The starting design was an antibody Fv against a DUF4878 domain-containing protein from the Nitrospinae/Tectomicrobia group. All structures here came from models, and the effects on binding were predicted from those structures, not measured.

Target: MAHLRSIRVGLAVGILGLWACGPGASTPEGIARRFMDRYYVAIDLRGARELCTGLALSKIDQQLELTRGVEINLDTRKPDVRYRLVDFKERGKLRKVFLFEGEVRVPKAGTYKKRCLITLREKGGAWKVSNFADQDTS

Starting design: VH: QVQLQQSGPGLVKPSQTLSLTCTVAGGSISSIYLGWSWIRQPAGKGLEWIGRIDYRGSTDYNPSLKSRVTISVDTSKNQFSLRLSSVTAEDTAVYYCARVLVIEEIDIEILDVWGKGTTVTVSS VL: AIRMTQSPSSLSASVGDRVTITCQASQDISDELNWYQQKPGKAPKLLIYVADKLQTGVPSRFSGSGFGTDFTFTISSLQPEDIATYYCQQSDSDVWTFGQGTKLEIK

This is the structural model for those sequences.
């Protein structure tokens, strides 16, 4: 039995008009989507870092140390990543969990899928990404 | 097996700064899956969380103490420390250091290893 | 800050008894509730984390349950060495808080 409830966000454009826009930039979902955009789509570790706290921040700082001096923009095989929100779960008042499914296209190497779990916690009155994890599902 | 070794004076005069140190033995203080915390307990009373610090030096403090507390890490000595300024008799307690373990799969933090405690008395 | 209320504040029971302690959070904390044992003169020891998971080396007579605001800690058959004060603690918010404690004594 599936234990996650699926949530559709921002898909009712044209039918209801009320669903024409995505989530606001400072909402929990808006922050989760900006993290997906910066970390997975743009591979912008420093920009993703700005959205993070806790374990997520530590993971990114570790990655920044391991990739010091490496320039991704020179890699002709930069992946094309698209994603969609698959599920959403609240855990108490102060933690929200978003499940995305991503499709990763690597030029001349193939296409595969990922499940990306983005956890947010409210810290100091603001929502921050406190953890992220992904798993290949292809 | 990780052990937490506490040190620091047991007697502090009112208005001065309480300063305690916790040395991590049998493991490194530097891990993204670990953090470090201070907790106190007045005689015959319950536990009060003071704050925590992660391996990067990022801190969170109990709002009731935030204006007077500083927690810090010295990675070269494998130690973390507590400073509590402007102490009064109300700060008399046993002070514990503890390890924070991050359980990554569920993004949960637990206090899994504790020091033996340091009794601190604030008295003239 | 999330207020944690334990019941009872103290209790006495006989060896072999089933002991139940409750903890109520002032708001929904999902399963982010831990239980600690503090024997007289000793530091607290983690027994149960995430409401119902037993820490390594903890006897199986200890258990926990709950989700949301209401949590229960149980000792299925009380032993003499279980004399202690028991604390619940939430880790859901940035500001961690403990219950006031439950002092357990043997009759």
């Amino acid at each position: 039995m599936a234990h996650l409830r699926s949530i559709r966000v921002g898909l009712a454009v044209g039918i209801l008009g009320l669903w024409a826009c995505g989530p606001g930039a400072s909402t929990p979902e808006g922050i989760a989507r900006r993290f997906m955009d910066r970390y997975y789509v743009a591979i912008d570790l420093r920009g993703a870092r700005e959205l993070c706290t806790g374990l997520a921040l530590s993971k990114i700082d570790q990655q920044l140390e391991l990739t010091r001096g490496v320039e991704i923009n020179l890699d002709t095989r930069k992946p094309d990543v698209r994603y969609r929100l698959v599920d959403f779960k609240e855990r108490g008042k102060l933690r929200k969990v978003f499940l995305f499914e991503g499709e990763v296209r690597v030029p001349k190497a193939g296409t595969y899928k990922k499940r990306c779990l983005i956890t947010l916690r409210e810290k100091g009155g603001a929502w921050k990404v406190s953890n992220f994890a992904d798993q290949d599902t292809s | 097996q990780v052990q937490l070794q506490q040190s620091g004076p047991g007697l502090v005069k009112p208005s001065q700064t309480l300063s305690l140190t916790c040395t991590v033995a049998g493991g490194s203080i530097s891990s993204i899956y670990l953090g470090w915390s201070w907790i106190r307990q007045p005689a015959g009373k319950g536990l009060e969380w003071i704050g925590r610090i992660d391996y990067r030096g990022s801190t969170d403090y109990n709002p009731s103490l935030k204006s007077r507390v500083t927690i810090s890490v010295d990675t070269s000595k494998n130690q973390f420390s507590l400073r509590l300024s402007s102490v009064t008799a109300e700060d008399t307690a046993v002070y514990y250091c503890a390890r924070v373990l991050v359980i990554e799969e569920i993004d949960i933090e637990i206090l899994d290893v504790w020091g033996k405690g340091t009794t601190v008395t604030v008295s003239s | 800050a999330i207020r944690m209320t334990q019941s009872p504040s103290s209790l006495s029971a006989s060896v072999g008894d089933r002991v139940t302690i409750t903890c109520q959070a002032s708001q929904d904390i999902s399963d982010e509730l831990n239980w600690y044992q503090q024997k007289p003169g000793k530091a607290p020891k983690l027994l149960i984390y995430v409401a119902d998971k037993l820490q390594t080396g903890v006897p199986s007579r200890f258990s926990g349950s709950g989700f949301g605001t209401d949590f229960t800690f149980t000792i299925s058959s009380l032993q003499p060495e279980d004399i202690a004060t028991y604390y619940c603690q939430q880790s859901d918010s940035d500001v961690w808080t403990f219950g006031q404690g439950t002092k357990l004594e043997i009759k």

Numbering is sequential along each chain, and binder residues are marked VH or VL. The first two VH CDRs lay against a helical patch around the target's Leu55 and Ser58. CDR-H3 reached from there to strands bearing Arg95, Arg121 and Asn131, while VL brought acidic side chains to the basic stretch from Arg91 to Arg95.

Round 1 tried VH Ile32Leu, probably a neutral change for binding. In CDR-H1, isoleucine had packed against the target's Leu55, Ser58 and Gln62. Leucine kept Leu55 and Ser58 and traded Gln62 for Lys59, suggesting that either hydrophobic shape suited the patch. The start remained the working design.

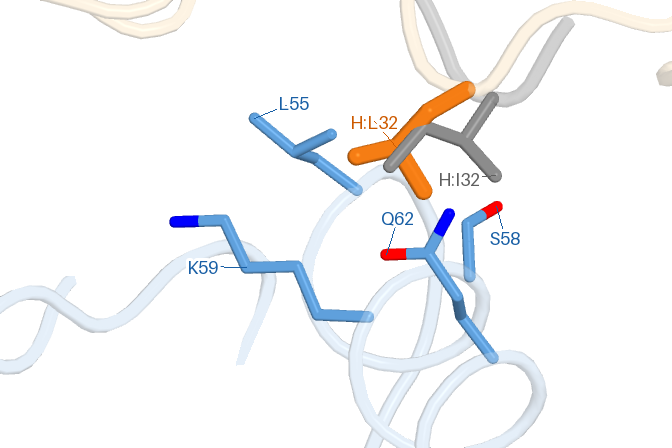
VH Ile32Leu, with the old side chain gray, the new one orange, and target Leu55, Ser58, Lys59 and Gln62 blue. In every panel, a dashed line is a polar contact in that particular model; some don't hold up in repeat predictions, and the text doesn't count them.

In round 2, VL Gln27Arg/Ser30Ile weakened predicted binding. In CDR-L1, Gln27 had grazed the target's Lys93 and Leu94, and Ser30 had rested against Arg91. Adding positive charge near a basic loop may have hurt, but the variant could not be placed reliably, and neither substitution was tested alone.

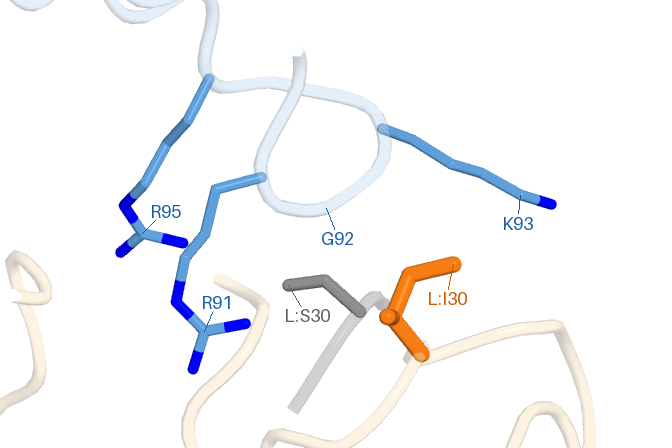
VL Ser30Ile beside target Arg91, Gly92, Lys93 and Arg95.

The VH Asp107Tyr variant of round 3 had lower predicted affinity. This CDR-H3 aspartate had formed a salt bridge with the target's Arg121 and a hydrogen bond to Ser130, while its backbone bonded to Arg95 and Arg121. The variant's pose was uncertain, but a bulky neutral ring plausibly fitted this polar site badly.

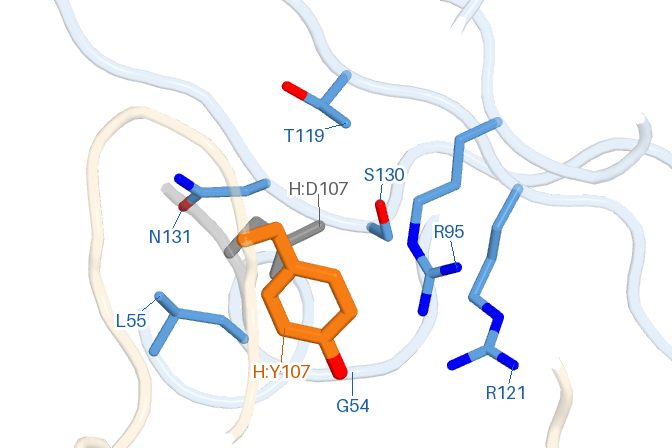
VH Asp107Tyr among target residues including Arg95, Arg121, Ser130 and Asn131.

Round 4 brought VL Ser30Gln, with no net effect on modelled binding. Glutamine left the target's Arg91, hydrogen-bonded to the backbone of Lys93 and Leu94, and packed against Leu94. Losses elsewhere, including the bridge from VH Asp107 to Arg121, may have offset those gains. Serine stayed.

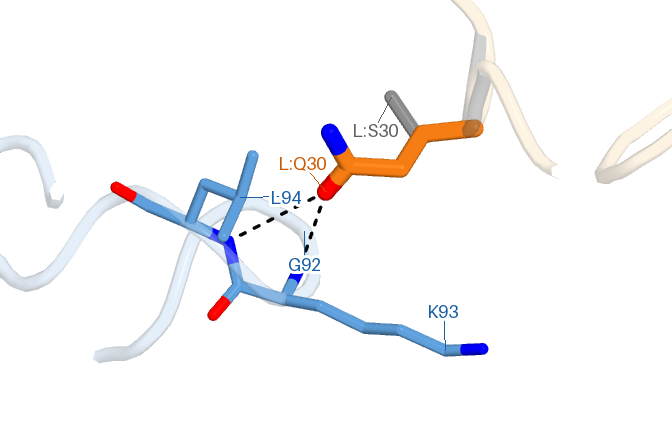
VL Ser30Gln near target Gly92, Lys93 and Leu94, with the old binder laid onto the new pose.

Under round 5's VH Glu104Trp/VL Asp31Glu, predicted binding was far worse. VH Glu104, in CDR-H3, had packed on the target's Leu55 and paired with Lys59, while VL Asp31 had paired with Arg91. Tryptophan removed one charge and glutamate lengthened the reach of the other. Either could explain why no convincing pose emerged.

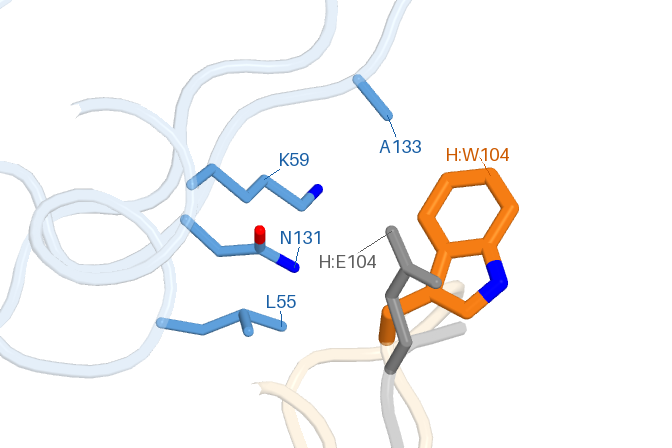
VH Glu104Trp beside target Leu55, Lys59, Asn131 and Ala133.

Round 6 tested VH Arg56Tyr, probably a much worse binder. Although this CDR-H2 arginine sat near the target's like-charged Arg49, it had packed along Leu57 and Ser58 and formed a salt bridge with Asp61. Tyrosine could not supply that charge pairing, and the model found no dependable placement.

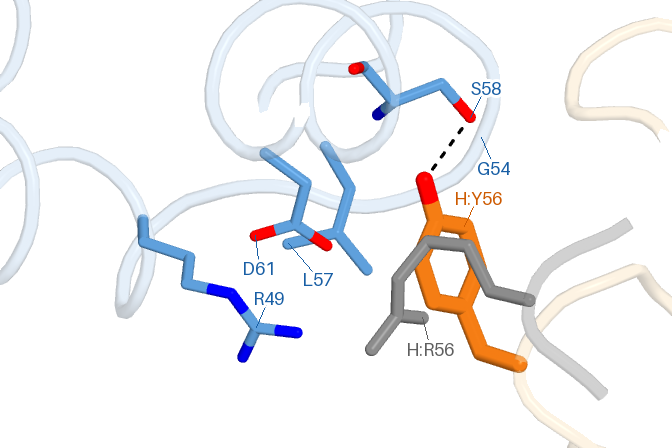
VH Arg56Tyr with target Arg49, Leu57, Ser58 and Asp61.

In round 7, VH Arg56Trp sharply weakened predicted binding. The larger ring also left the pose unresolved. Together, the two aromatics suggested that extra packing surface could not replace a flexible, positive side chain reaching the target's Asp61.

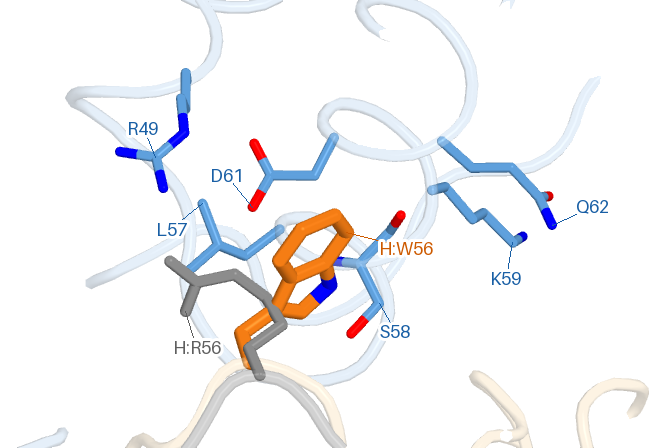
VH Arg56Trp laid onto the earlier pose, near target Arg49, Leu57, Ser58 and Asp61.

With VH Asp60Gly/Glu104Thr in round 8, computed affinity fell steeply. The pair removed the acids that had bridged to the target's Lys123 and Lys59, respectively, and no clear pose remained. Both variants lacking VH Glu104 had now fared badly, though each carried a second substitution that could have been responsible.

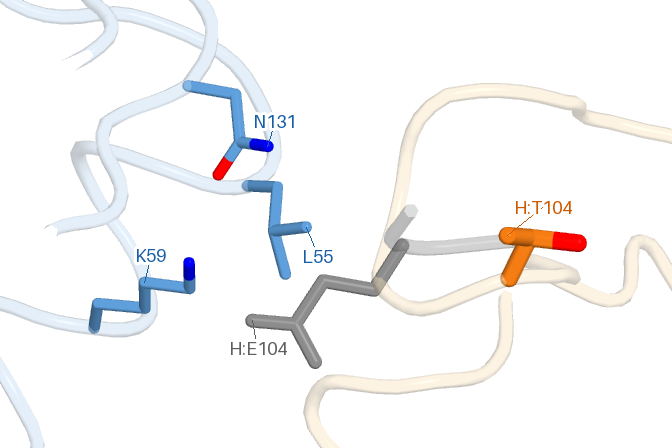
VH Glu104Thr laid onto the earlier pose, near target Leu55, Lys59 and Asn131.

Round 9 combined VH Tyr33Asn/VL Asp94Asn, and the predicted effect was unfavorable. The CDR-H1 tyrosine had packed on the target's Leu55, and the CDR-L3 aspartate against Lys123. A small polar asparagine would cover leucine poorly, but without a trustworthy pose or separate tests, that explanation stayed tentative.

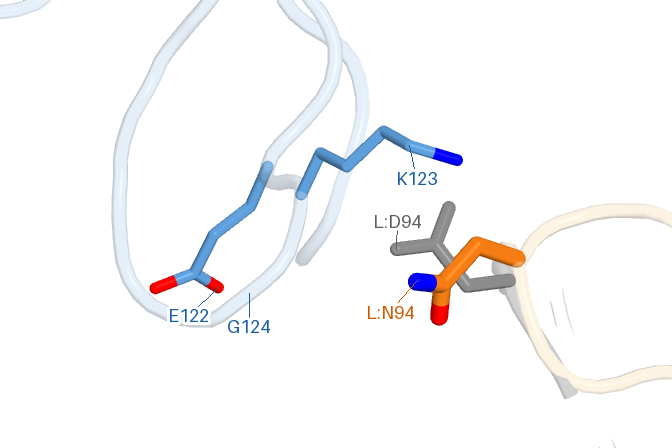
VL Asp94Asn laid onto the earlier pose, near target Glu122, Lys123 and Gly124.

Under VH Tyr55Asp/VL Asp94Gln, in round 10, modelled binding was better. In CDR-H2, aspartate replaced tyrosine's packing against the target's Ser58 with a hydrogen bond, a natural match for a hydroxyl group. VL Gln94 still packed against Lys123, and VH Arg52 no longer sat close to that like charge. This pair became the working design.

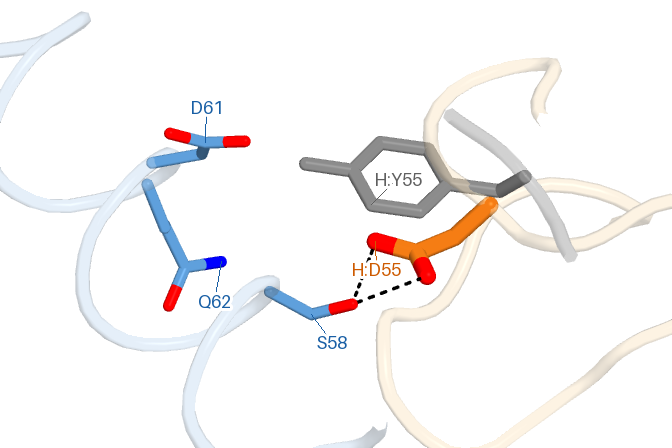
VH Tyr55Asp beside target Ser58, Asp61 and Gln62.

Round 11 tried VL Asp92Tyr, probably neutral for binding. In the working design, this CDR-L3 aspartate only brushed the target's Leu94 and Arg121. Tyrosine packed on Leu94 and bonded to its backbone, while its own backbone bonded to Arg121. However, VH Asp107 lost its hold on Arg121, perhaps cancelling the benefit. The substitution was not kept.

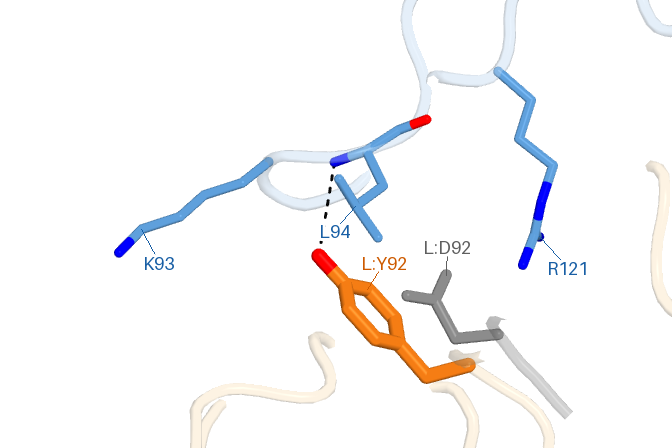
VL Asp92Tyr with target Lys93, Leu94 and Arg121.

In round 12, the reversion VL Gln94Asp left predicted binding about as it was, even though packing against the target's Lys123 became a salt bridge. Because this variant differed from the start only by VH Tyr55Asp, it pointed to that substitution as the likely source of round 10's gain. Glutamine stayed.

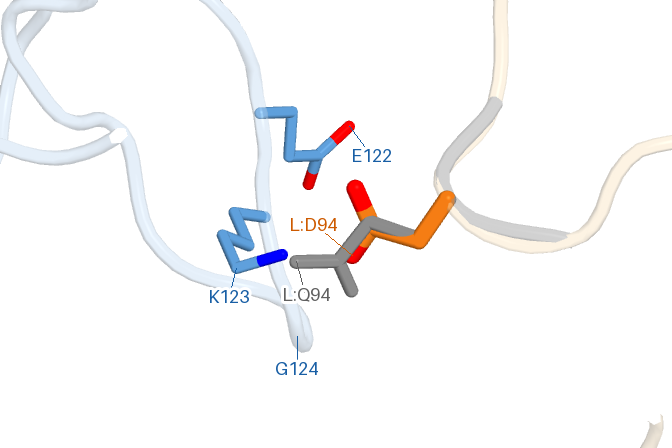
VL Gln94Asp near target Glu122, Lys123 and Gly124, with the old binder laid onto the new pose.

For round 13's VL Asp28Gln, computed affinity dropped sharply and the pose became uncertain. This CDR-L1 aspartate had made only glancing contact with the target's Lys93, too little to explain the result. Its negative charge may have complemented the basic loop from a distance, or it may have helped shape CDR-L1.

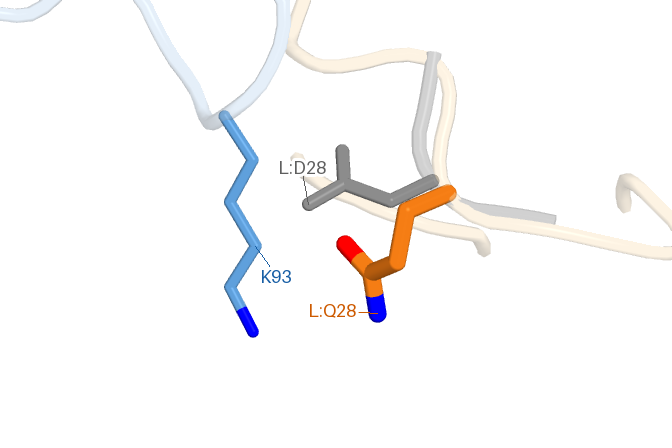
VL Asp28Gln laid onto the earlier pose, near target Lys93.

Round 14 introduced VH Glu105Pro, and the predicted effect was strongly favorable. The CDR-H3 glutamate had made no consistent contact, whereas proline packed on the target's Leu117 and formed a backbone hydrogen bond to Asn131.

Its neighbors adjusted too. VH Glu104 bonded to Asn131 through its side chain instead of its backbone, VH Ile106 gave up a backbone bond to Arg95 and packed on Arg91, and VH Asp107 gained a bridge to Arg95. VL Glu32 lost its bridge to Arg121. Proline restricts backbone motion, so it may have held the loop in a shape that suited the strands. It joined the working design.

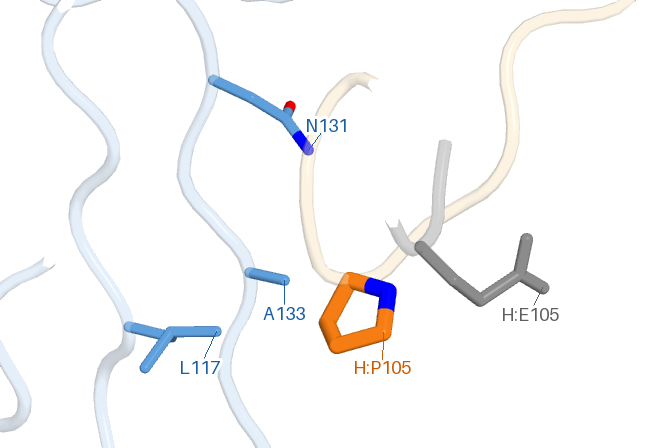
VH Glu105Pro beside target Leu117, Asn131 and Ala133.

Under VH Ile32Glu, in round 15, expected binding was far worse. Isoleucine had been nestled against the target's Leu55, Ser58, Lys59 and Gln62, and the variant had no reliable pose. Since leucine had been tolerated, the site seemed to need hydrophobic packing more than a charge partner for Lys59.

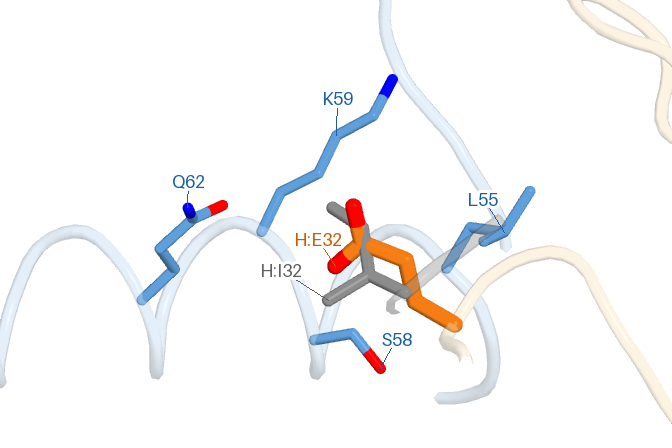
VH Ile32Glu with target Leu55, Ser58, Lys59 and Gln62.

Round 16 returned to VL Asp92Tyr, now probably a better binder. Tyrosine gave up the salt bridge that aspartate by then made with the target's Arg95. In exchange, it packed along Arg91, Gly92, Leu94 and Arg95, hydrogen-bonded to the backbone of Arg91, Lys93 and Leu94, and bonded to Arg95 through its own backbone. VH Ile106 also gained packing on Val97.

The working design differed from round 11's only by VH Pro105, so the altered CDR-H3 had apparently let tyrosine settle more fully against this loop. This time it was kept.

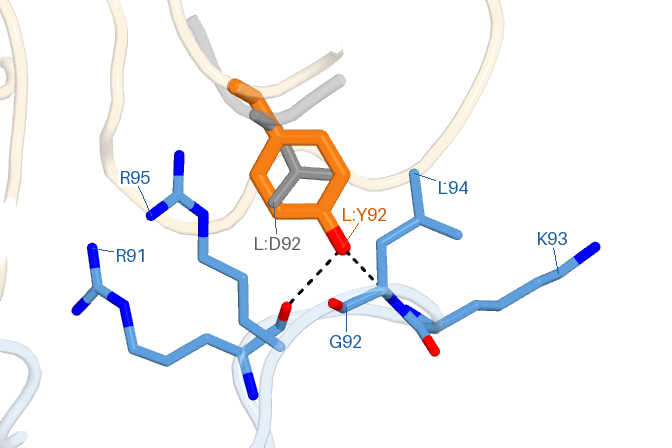
VL Asp92Tyr against the target stretch from Arg91 to Arg95.

In round 17, VH Ile32Val/VL Tyr92Trp greatly weakened predicted binding. Valine shortened the side chain facing the target's Leu55, while tryptophan added bulk and removed the hydroxyl available to the backbone around Lys93. With no credible pose, their contributions could not be separated, and both were dropped.

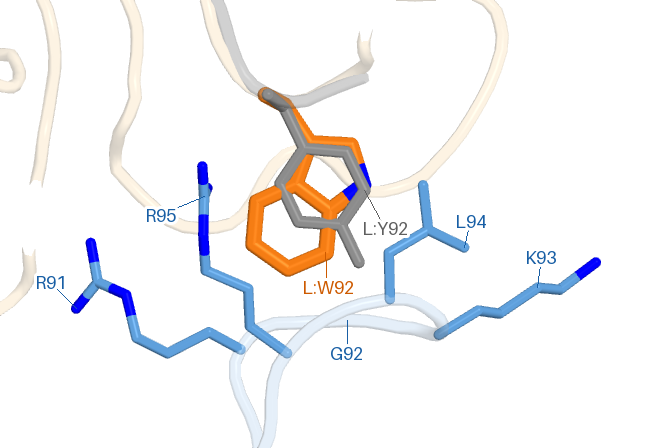
VL Tyr92Trp beside the target stretch from Arg91 to Arg95.

The best design overall was that of round 16, carrying VH Tyr55Asp/Glu105Pro and VL Asp92Tyr/Asp94Gln. Its interface was modelled with confidence, and it was predicted to bind far better than the start.

Final design: VH: QVQLQQSGPGLVKPSQTLSLTCTVAGGSISSIYLGWSWIRQPAGKGLEWIGRIDDRGSTDYNPSLKSRVTISVDTSKNQFSLRLSSVTAEDTAVYYCARVLVIEPIDIEILDVWGKGTTVTVSS VL: AIRMTQSPSSLSASVGDRVTITCQASQDISDELNWYQQKPGKAPKLLIYVADKLQTGVPSRFSGSGFGTDFTFTISSLQPEDIATYYCQQSYSQVWTFGQGTKLEIK

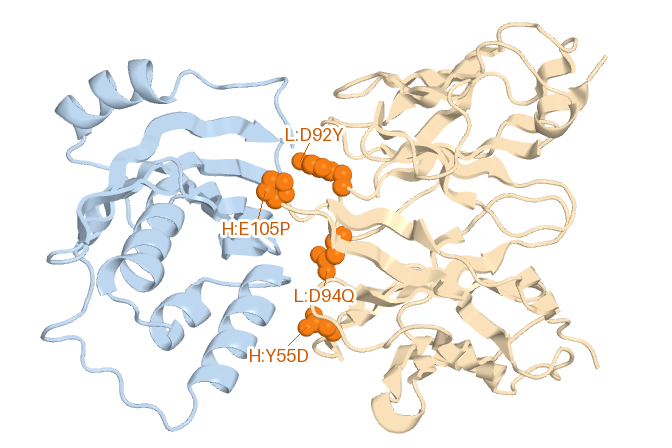
The final complex, with the target pale blue, the binder pale orange, and side chains that differ from the start as orange spheres.

On the target's helical patch, the predictions favored isoleucine or leucine at VH 32 against Leu55, a hydrogen-bonding aspartate at VH 55 for Ser58, and arginine at VH 56 for Asp61. Along the strands, they favored proline at VH 105 beside Leu117 and aspartate at VH 107 for Arg121 and Ser130. With that proline present, tyrosine at VL 92 suited the stretch from Arg91 to Arg95, and VL Asp28 was worth keeping nearby. VH Tyr33, VH Glu104 and VL Asp31 also held their contacts, though they were only changed in pairs, while VL 94 accepted either aspartate or glutamine.

The predictions argued against an acid at VH 32, aromatics at VH 56, tyrosine at VH 107 and glutamine at VL 28. Overall, they favored keeping the charges that complemented this largely basic surface while adding close packing and backbone hydrogen bonds around them.